The target is a DUF559 domain-containing protein from Alphaproteobacteria.

Target sequence: MTHEGTVSRARILRRALTPPEARLWVHLRRRALGGLKFRRQHPAGVYVLDFYCAEAMLAVEVDGESHEGRGEHDARRTRWLAIQGIAVIRVSAEQVRVDLGEVLDFIADRARDRIRG

Starting nanobody, numbered sequentially rather than by an antibody scheme: EVQLVESGGGVVQPGGSLRLSCAASGFTFSDYIMSWVRQAPGKGPEWVSSIGKKGSLTLYADSVKGRFTISRDNSKNTLYLQMNSLRPEDTALYYCARDAYLGDDPRLSNWLKHSSQGTLVTVSS

Computed backbone of the complex, before any changes:
């Protein structure tokens, strides 16, 4: 059985939240955002999604400030997730810090649209 | 009735710049997230950028990040897209859209079948 290994790997891969991730998580956890259920550090294939709402098939990720050499990886990741039916919202740490309300509104609006259709 | 009218498209050389505008009417513009979506000849629609209701949250597709800038002026009910460093692959009809669309949304194809004319951007070498 490989499920125990997968769970152990997920637990090992699960990292401490950065300050902007922690700030966002306060508003996503326990169905706080419109009753939507989000999970942290959700495994999806070879990737780990920062926050994931299964009902909306929507991932939310907080990007760090460094973007060197990650453009191709992010595009490949987004494409692979899209094939699985998973949409990805990527916001910067700065956007979470200075504009959390708009970030939350965007996430809720997007999730609601995906659940409807 | 909701109306969105795009303008500012044209023909430019690679490396050039264009600024698109979208005039909105028939709804309270400042209550909505706005997006730009494009459709290249023979291809499906592609989300380009979205902007939050107050204009401070901006999101971009990886293919345009660093080159395109979305903005809005809520006092004029107008959405903008500044496009710099244009490439031949940016050639497309560009549409503004009310609400937050992201790249692979299957409803995007249905939306475009009922949308306005858009504004054509042609980048030719």
């Amino acid at each position: 059985m490989t499920h125990e290994g997968t769970v152990s790997r997920a637990r090992i891969l699960r990292r401490a939240l950065t300050p902007p991730e922690a700030r966002l998580w306060v508003h996503l956890r326990r169905r706080a955002l419109g009753g939507l259920k989000f999970r942290r550090q959700h495994p999806a294939g070879v990737y780990v999604l920062d926050f994931y709402c299964a009902e909306a098939m929507l991932a939310v990720e907080v990007d760090g400030e460094s973007h060197e050499g990650r453009g191709e990886h992010d595009a490949r990741r987004t494409r692979w997730l899209a094939i699985q039916g998973i949409a990805v919202i990527r916001v910067s740490a700065e956007q979470v810090r200075v504009d959390l309300g708009e970030v939350l509104d965007f996430i809720a609006d997007r999730a609601r649209d995906r659940i409807r259709g | 009735e909701v109306q969105l009218v795009e303008s500012g498209g044209g023909v430019v050389q690679p490396g050039g710049s264009l600024r698109l505008s979208c005039a909105a009417s028939g709804f309270t513009f400042s209550d909505y997230i706005m997006s730009w979506v494009r459709q290249a000849p023979g291809k499906g629609p592609e989300w380009v950028s979205s902007i939050g209701k107050k204009g401070s949250l901006t999101l971009y597709a990886d293919s345009v990040k660093g080159r395109f800038t979305i903005s809005r002026d809520n006092s004029k009910n107008t959405l903008y897209l500044q496009m710099n460093s244009l490439r031949p692959e940016d050639t497309a009809l560009y549409y503004c859209a009310r609400d937050a669309y992201l790249g692979d949304d299957p409803r995007l194809s249905n939306w475009l079948k009922h949308s306005s004319q858009g504004t054509l951007v042609t980048v030719s070498s």

All structures and binding effects here are computed, not measured.

## Candidate 1: G52R+K54H

Binder Gly52 only grazes target Glu102, while binder Lys54 rests against that glutamate and shares a backbone hydrogen bond with it. The binder carrying G52R+K54H is predicted to bind far worse than the starting design, which remains the parent sequence. No reliable pose emerges. Arginine may not fit in the glycine's space, but either mutation could be responsible.

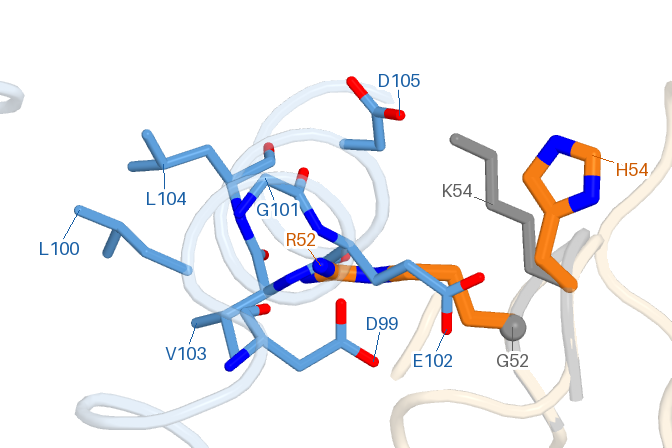
G52R+K54H laid onto the parent pose near target Asp99, Glu102 and Asp105, with old side chains gray, new ones orange and target residues blue. In every panel, a dashed line is a polar contact in that particular model; the text counts only contacts that most of the models share.

## Candidate 2: L102V+D104N

Binder Leu102 contacts target Ile89 and Phe106 and has a backbone hydrogen bond to Arg110. Binder Asp104 just brushes target Ala82. Following L102V+D104N, the complex shows improved predicted binding, and this becomes the parent sequence.

Val102 keeps both hydrophobic contacts without the hydrogen bond, and Asn104 skims target Thr78 and Ala82. Binder Arg107 also gains contact with target Arg114. The loop may settle more comfortably, though neither mutation can be credited from this pair alone.

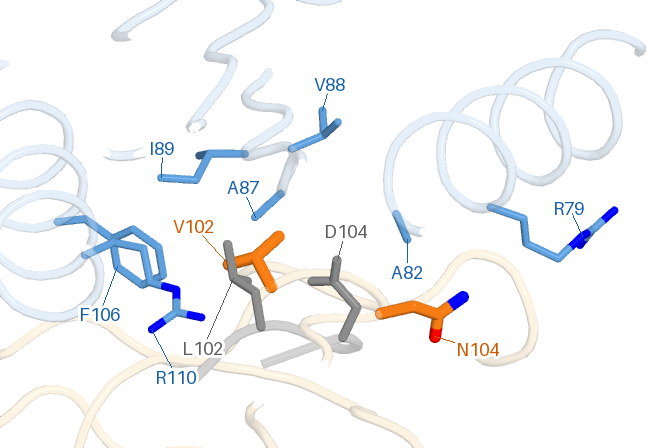
L102V+D104N beside target Ala82, Ile89, Phe106 and Arg110.

## Candidate 3: L57N+A100R

Binder Leu57 nestles among target Gln95, Glu102, Val103 and Phe106. Binder Ala100 touches the same phenylalanine and has a backbone hydrogen bond to target Arg110. Predicted affinity for L57N+A100R is severely compromised, so the parent sequence stays. There is no dependable pose, plausibly because both mutations put polar groups against a hydrophobic patch.

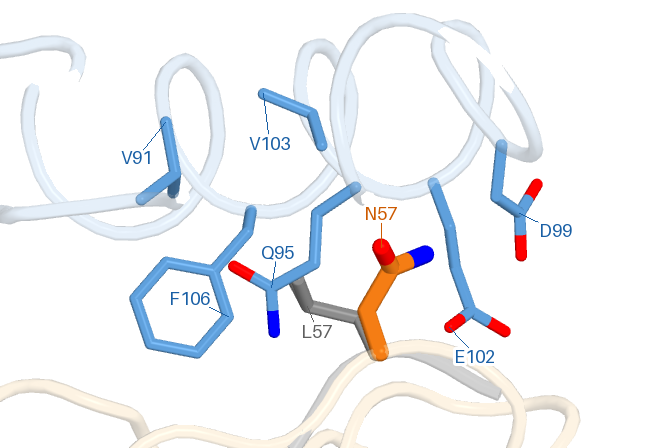
L57N laid onto the parent pose among target Gln95, Glu102, Val103 and Phe106.

## Candidate 4: K53N

Binder Lys53 forms a salt bridge with target Asp109 in the current parent sequence. The computed verdict on K53N is strongly destabilizing for binding, and it is dropped. The variant cannot be placed with confidence. A short, neutral amide probably cannot replace a long, positive side chain facing this acidic stretch of helix.

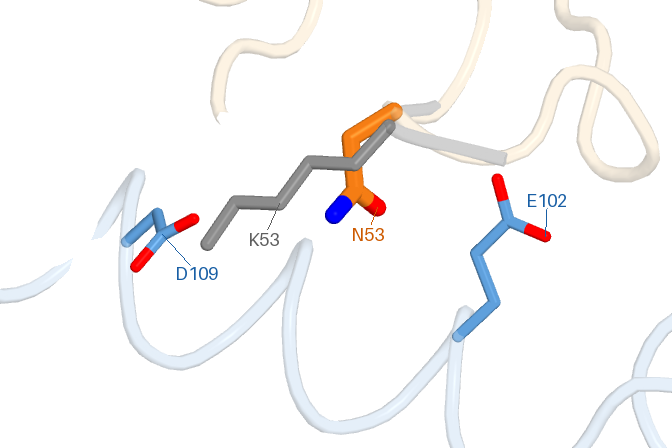
K53N with target Glu102 and Asp109.

## Candidate 5: D99R+W111F

Neither Asp99 nor Trp111 of the binder makes a consistent target contact. With D99R+W111F, the binder outperforms the parent sequence in predicted binding, and both mutations carry forward.

Arg99 forms a salt bridge with target Asp113, while Phe111 stays out of steady contact. Binder Ala100 and Arg107 each lose a hydrogen bond. Reversing the charge near Asp113 is the likelier explanation, although it is not tested alone.

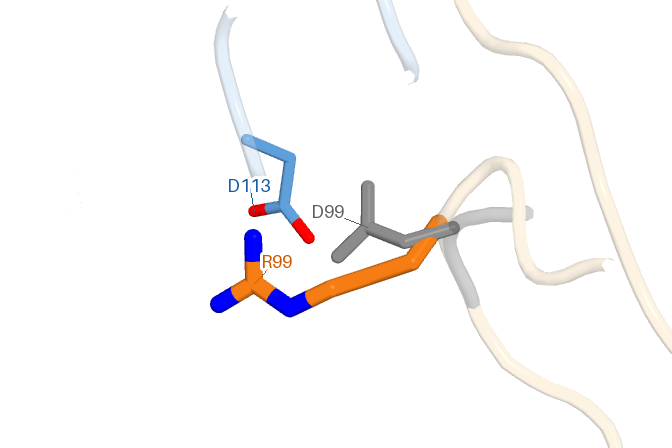
D99R with target Asp113.

## Candidate 6: T58L+A100Q

Binder Thr58 makes a backbone hydrogen bond to target Gln95, and binder Ala100 sits against target Phe106. After T58L+A100Q, modelled binding is badly impaired, and the parent sequence stands.

Leu58 keeps its bond, and Gln100 keeps the phenylalanine contact while adding packing and a backbone hydrogen bond to target Arg110. These contacts don't explain the loss. Together with A100R, it hints that position 100 prefers a small residue.

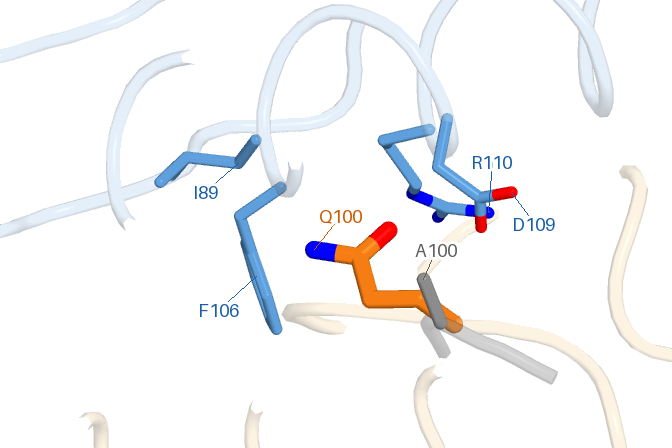
A100Q near target Ile89, Phe106, Asp109 and Arg110.

## Candidate 7: S50T+R107N

Binder Ser50 touches target Phe106. Binder Arg107 lies against target Asp113, Arg114 and Gly117 and hydrogen-bonds to the Asp113 backbone, with the positive charges of target Arg110 and Arg114 close by. Expected affinity for S50T+R107N is heavily compromised, and neither is kept.

Thr50 still meets the ring, whereas Asn107 has no lasting contact. The cost could come from those lost contacts or from threonine's extra methyl crowding Phe106.

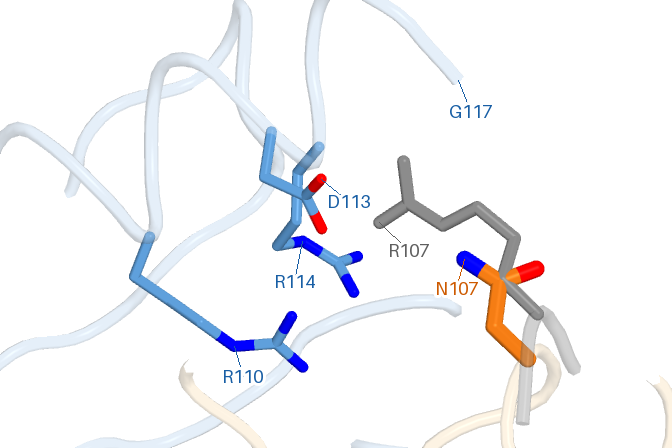
R107N with target Arg110, Asp113, Arg114 and Gly117.

## Candidate 8: V102W

Binder Val102 currently leans on target Phe106. The prediction for V102W is destabilizing for binding, so valine stays. Trp102 adds contacts with target Ile89 and Arg110, including a backbone hydrogen bond to the latter. More contact need not mean a better fit, and the bulky ring may strain the loop.

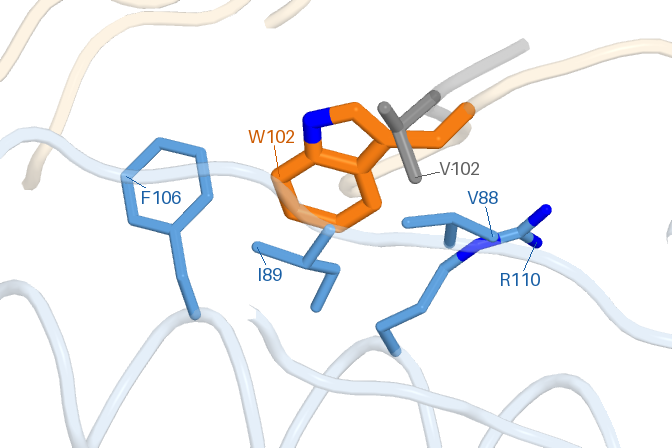
V102W among target Val88, Ile89, Phe106 and Arg110.

## Candidate 9: V102L

This mutation restores the original leucine where binder Val102 meets target Phe106. The binder carrying V102L underperforms the parent sequence in predicted binding and is set aside. Leu102 reaches target Ile89 as well, yet valine has now beaten both larger residues in single swaps. That suggests a compact side chain fits best, and that L102V contributed in candidate 2.

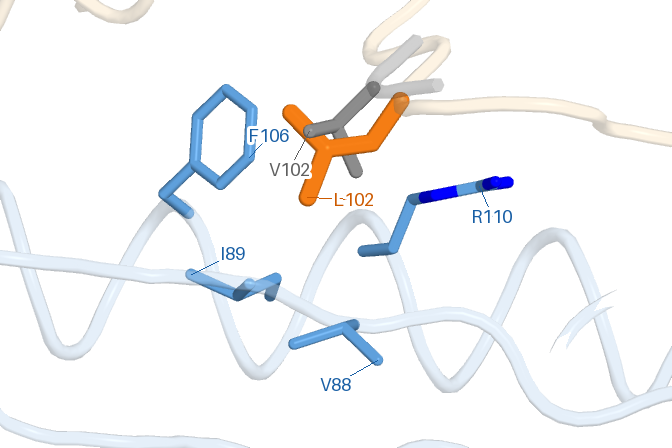
V102L among target Val88, Ile89, Phe106 and Arg110.

## Candidate 10: L59F+D105F

Binder Leu59 contacts target Phe106, and binder Asp105 forms salt bridges with target Arg110 and Arg114. Following L59F+D105F, computed binding is impaired, leaving the parent sequence unchanged.

Phe59 spreads across target Ile89, Val91 and Phe106, while Phe105 trades the salt bridges for contact with target Ala87. Losing the charge pairing probably outweighs the added packing, though the larger residue at 59 may also hurt.

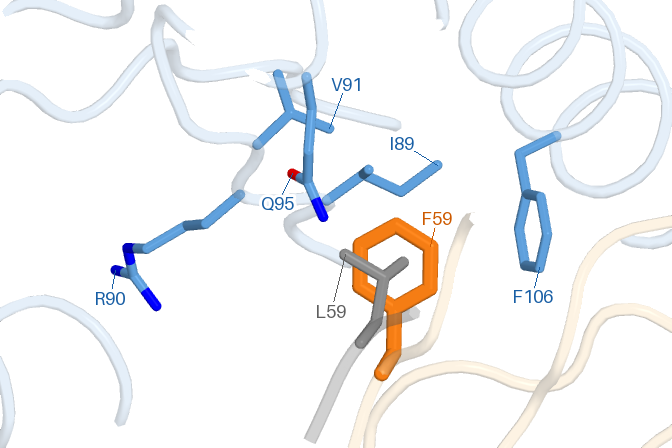
L59F near target Ile89, Val91 and Phe106.

## Candidate 11: R107G

Binder Arg107 still rests on target Asp113, Arg114 and Gly117, close to Arg110. Predicted affinity for R107G is improved, making this the parent sequence.

Gly107 hardly meets the target, but binder Ala100 now touches target Arg110, binder Val102 reaches target Val88, and binder Leu57 gains a backbone hydrogen bond to target Asp99. Less charge repulsion and a more flexible loop are plausible causes. Since Arg107's contacts appear dispensable, candidate 7 more likely suffers from S50T or from asparagine itself.

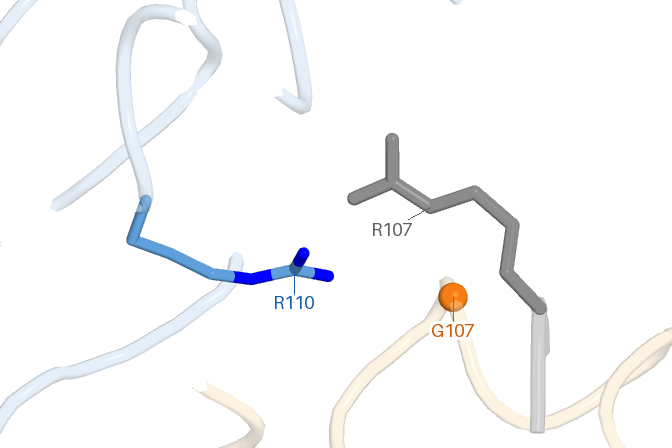
R107G near target Arg110, with the old binder laid onto the new pose.

## Candidate 12: I33L+L57K

Binder Ile33 contacts target Phe106 and Asp109, while binder Leu57 sits among target Gln95, Glu102, Val103 and Phe106. The modelled verdict on I33L+L57K is strongly destabilizing for binding, and the pair is discarded. No trustworthy pose results. As with L57N, a polar replacement for this leucine is suspect, but neither case isolates it.

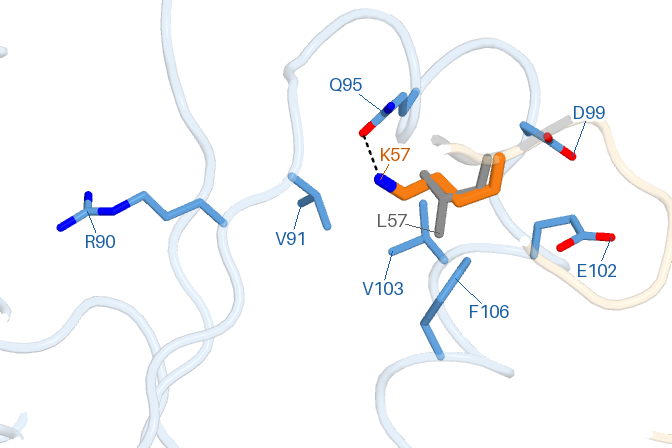
L57K among target Gln95, Glu102, Val103 and Phe106.

## Candidate 13: I33W

Here binder Ile33, lying against target Phe106 and Asp109, changes alone. The I33W binder falls far below the parent sequence in predicted binding and is not kept.

Trp33 retains only the phenylalanine contact. Binder Ser50 loses target Phe106 and binder Val102 loses target Val88, although binder Lys53 gains a salt bridge with target Asp105. The large ring probably pushes its neighbours out of place.

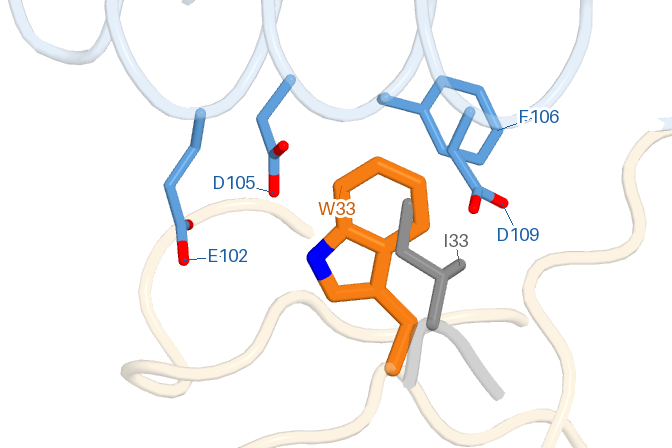
I33W with target Glu102, Asp105, Phe106 and Asp109.

## Candidate 14: R99D+L112R

Binder Arg99 lies against target Asp113 in a salt bridge, and binder Leu112 has no regular target contact. After R99D+L112R, predicted binding is impaired, so the parent sequence holds.

The restored binder Asp99 puts negative charge near target Asp113, and binder Arg112 makes no steady contact. This mirrors candidate 5 and strengthens the case for a positive residue at 99.

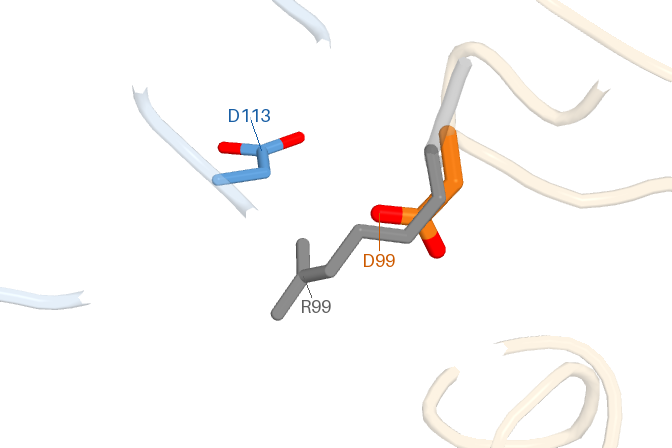
R99D with target Asp113.

## Candidate 15: L59N

Binder Leu59 presses against target Phe106. Computed affinity for L59N is severely compromised, and leucine stays. Asn59 only brushes target Arg90, Gln95 and Phe106, and a new salt bridge from binder Lys53 to target Asp109 does not compensate. Lost hydrophobic cover on the ring is the likely cause.

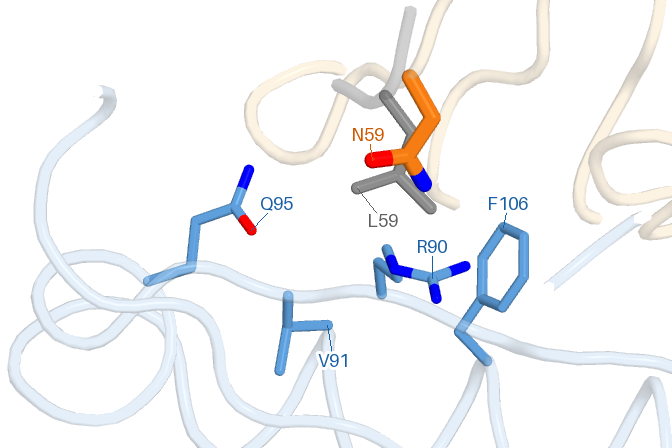
L59N near target Arg90, Val91, Gln95 and Phe106.

## What this target wants

The best design is candidate 11, which carries D99R+L102V+D104N+R107G+W111F and is predicted to bind far better than the start, with a confidently modelled interface.

Final sequence: EVQLVESGGGVVQPGGSLRLSCAASGFTFSDYIMSWVRQAPGKGPEWVSSIGKKGSLTLYADSVKGRFTISRDNSKNTLYLQMNSLRPEDTALYYCARRAYVGNDPGLSNFLKHSSQGTLVTVSS

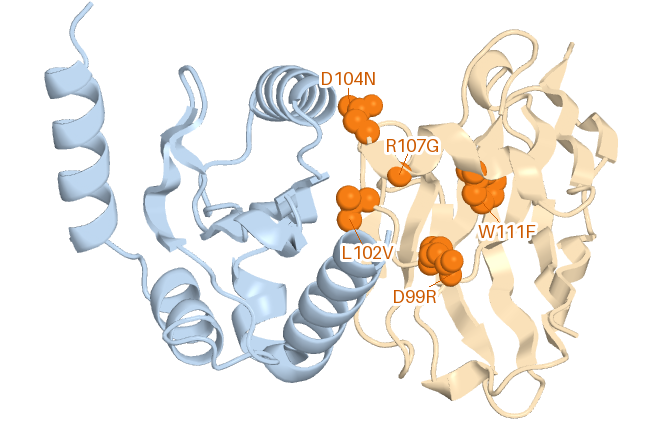
The final complex, with the target pale blue, the binder pale orange and side chains that differ from the start as orange spheres.

The predictions favor a snug, mostly hydrophobic collar around target Phe106, formed by binder Ile33, Ser50, Leu57, Leu59, Ala100 and Val102. Single mutations support isoleucine over tryptophan at 33, leucine over asparagine at 59, and valine over larger residues at 102. Paired mutations suggest, less firmly, keeping 57 hydrophobic and 50, 52 and 100 small.

Around that core, they favor complementary charge: binder Lys53 near the target's acidic helix face, binder Arg99 against target Asp113, and binder Asp105 against target Arg110 and Arg114. Binder residues 53, 54 and 56 to 58 add hydrogen bonds, mostly through backbone, to target Gln95, Asp99 and Glu102.

They disfavor oversized or strongly polar replacements around target Phe106, an acid at binder 99, and arginine at binder 107, where glycine does better beside the target's own arginines.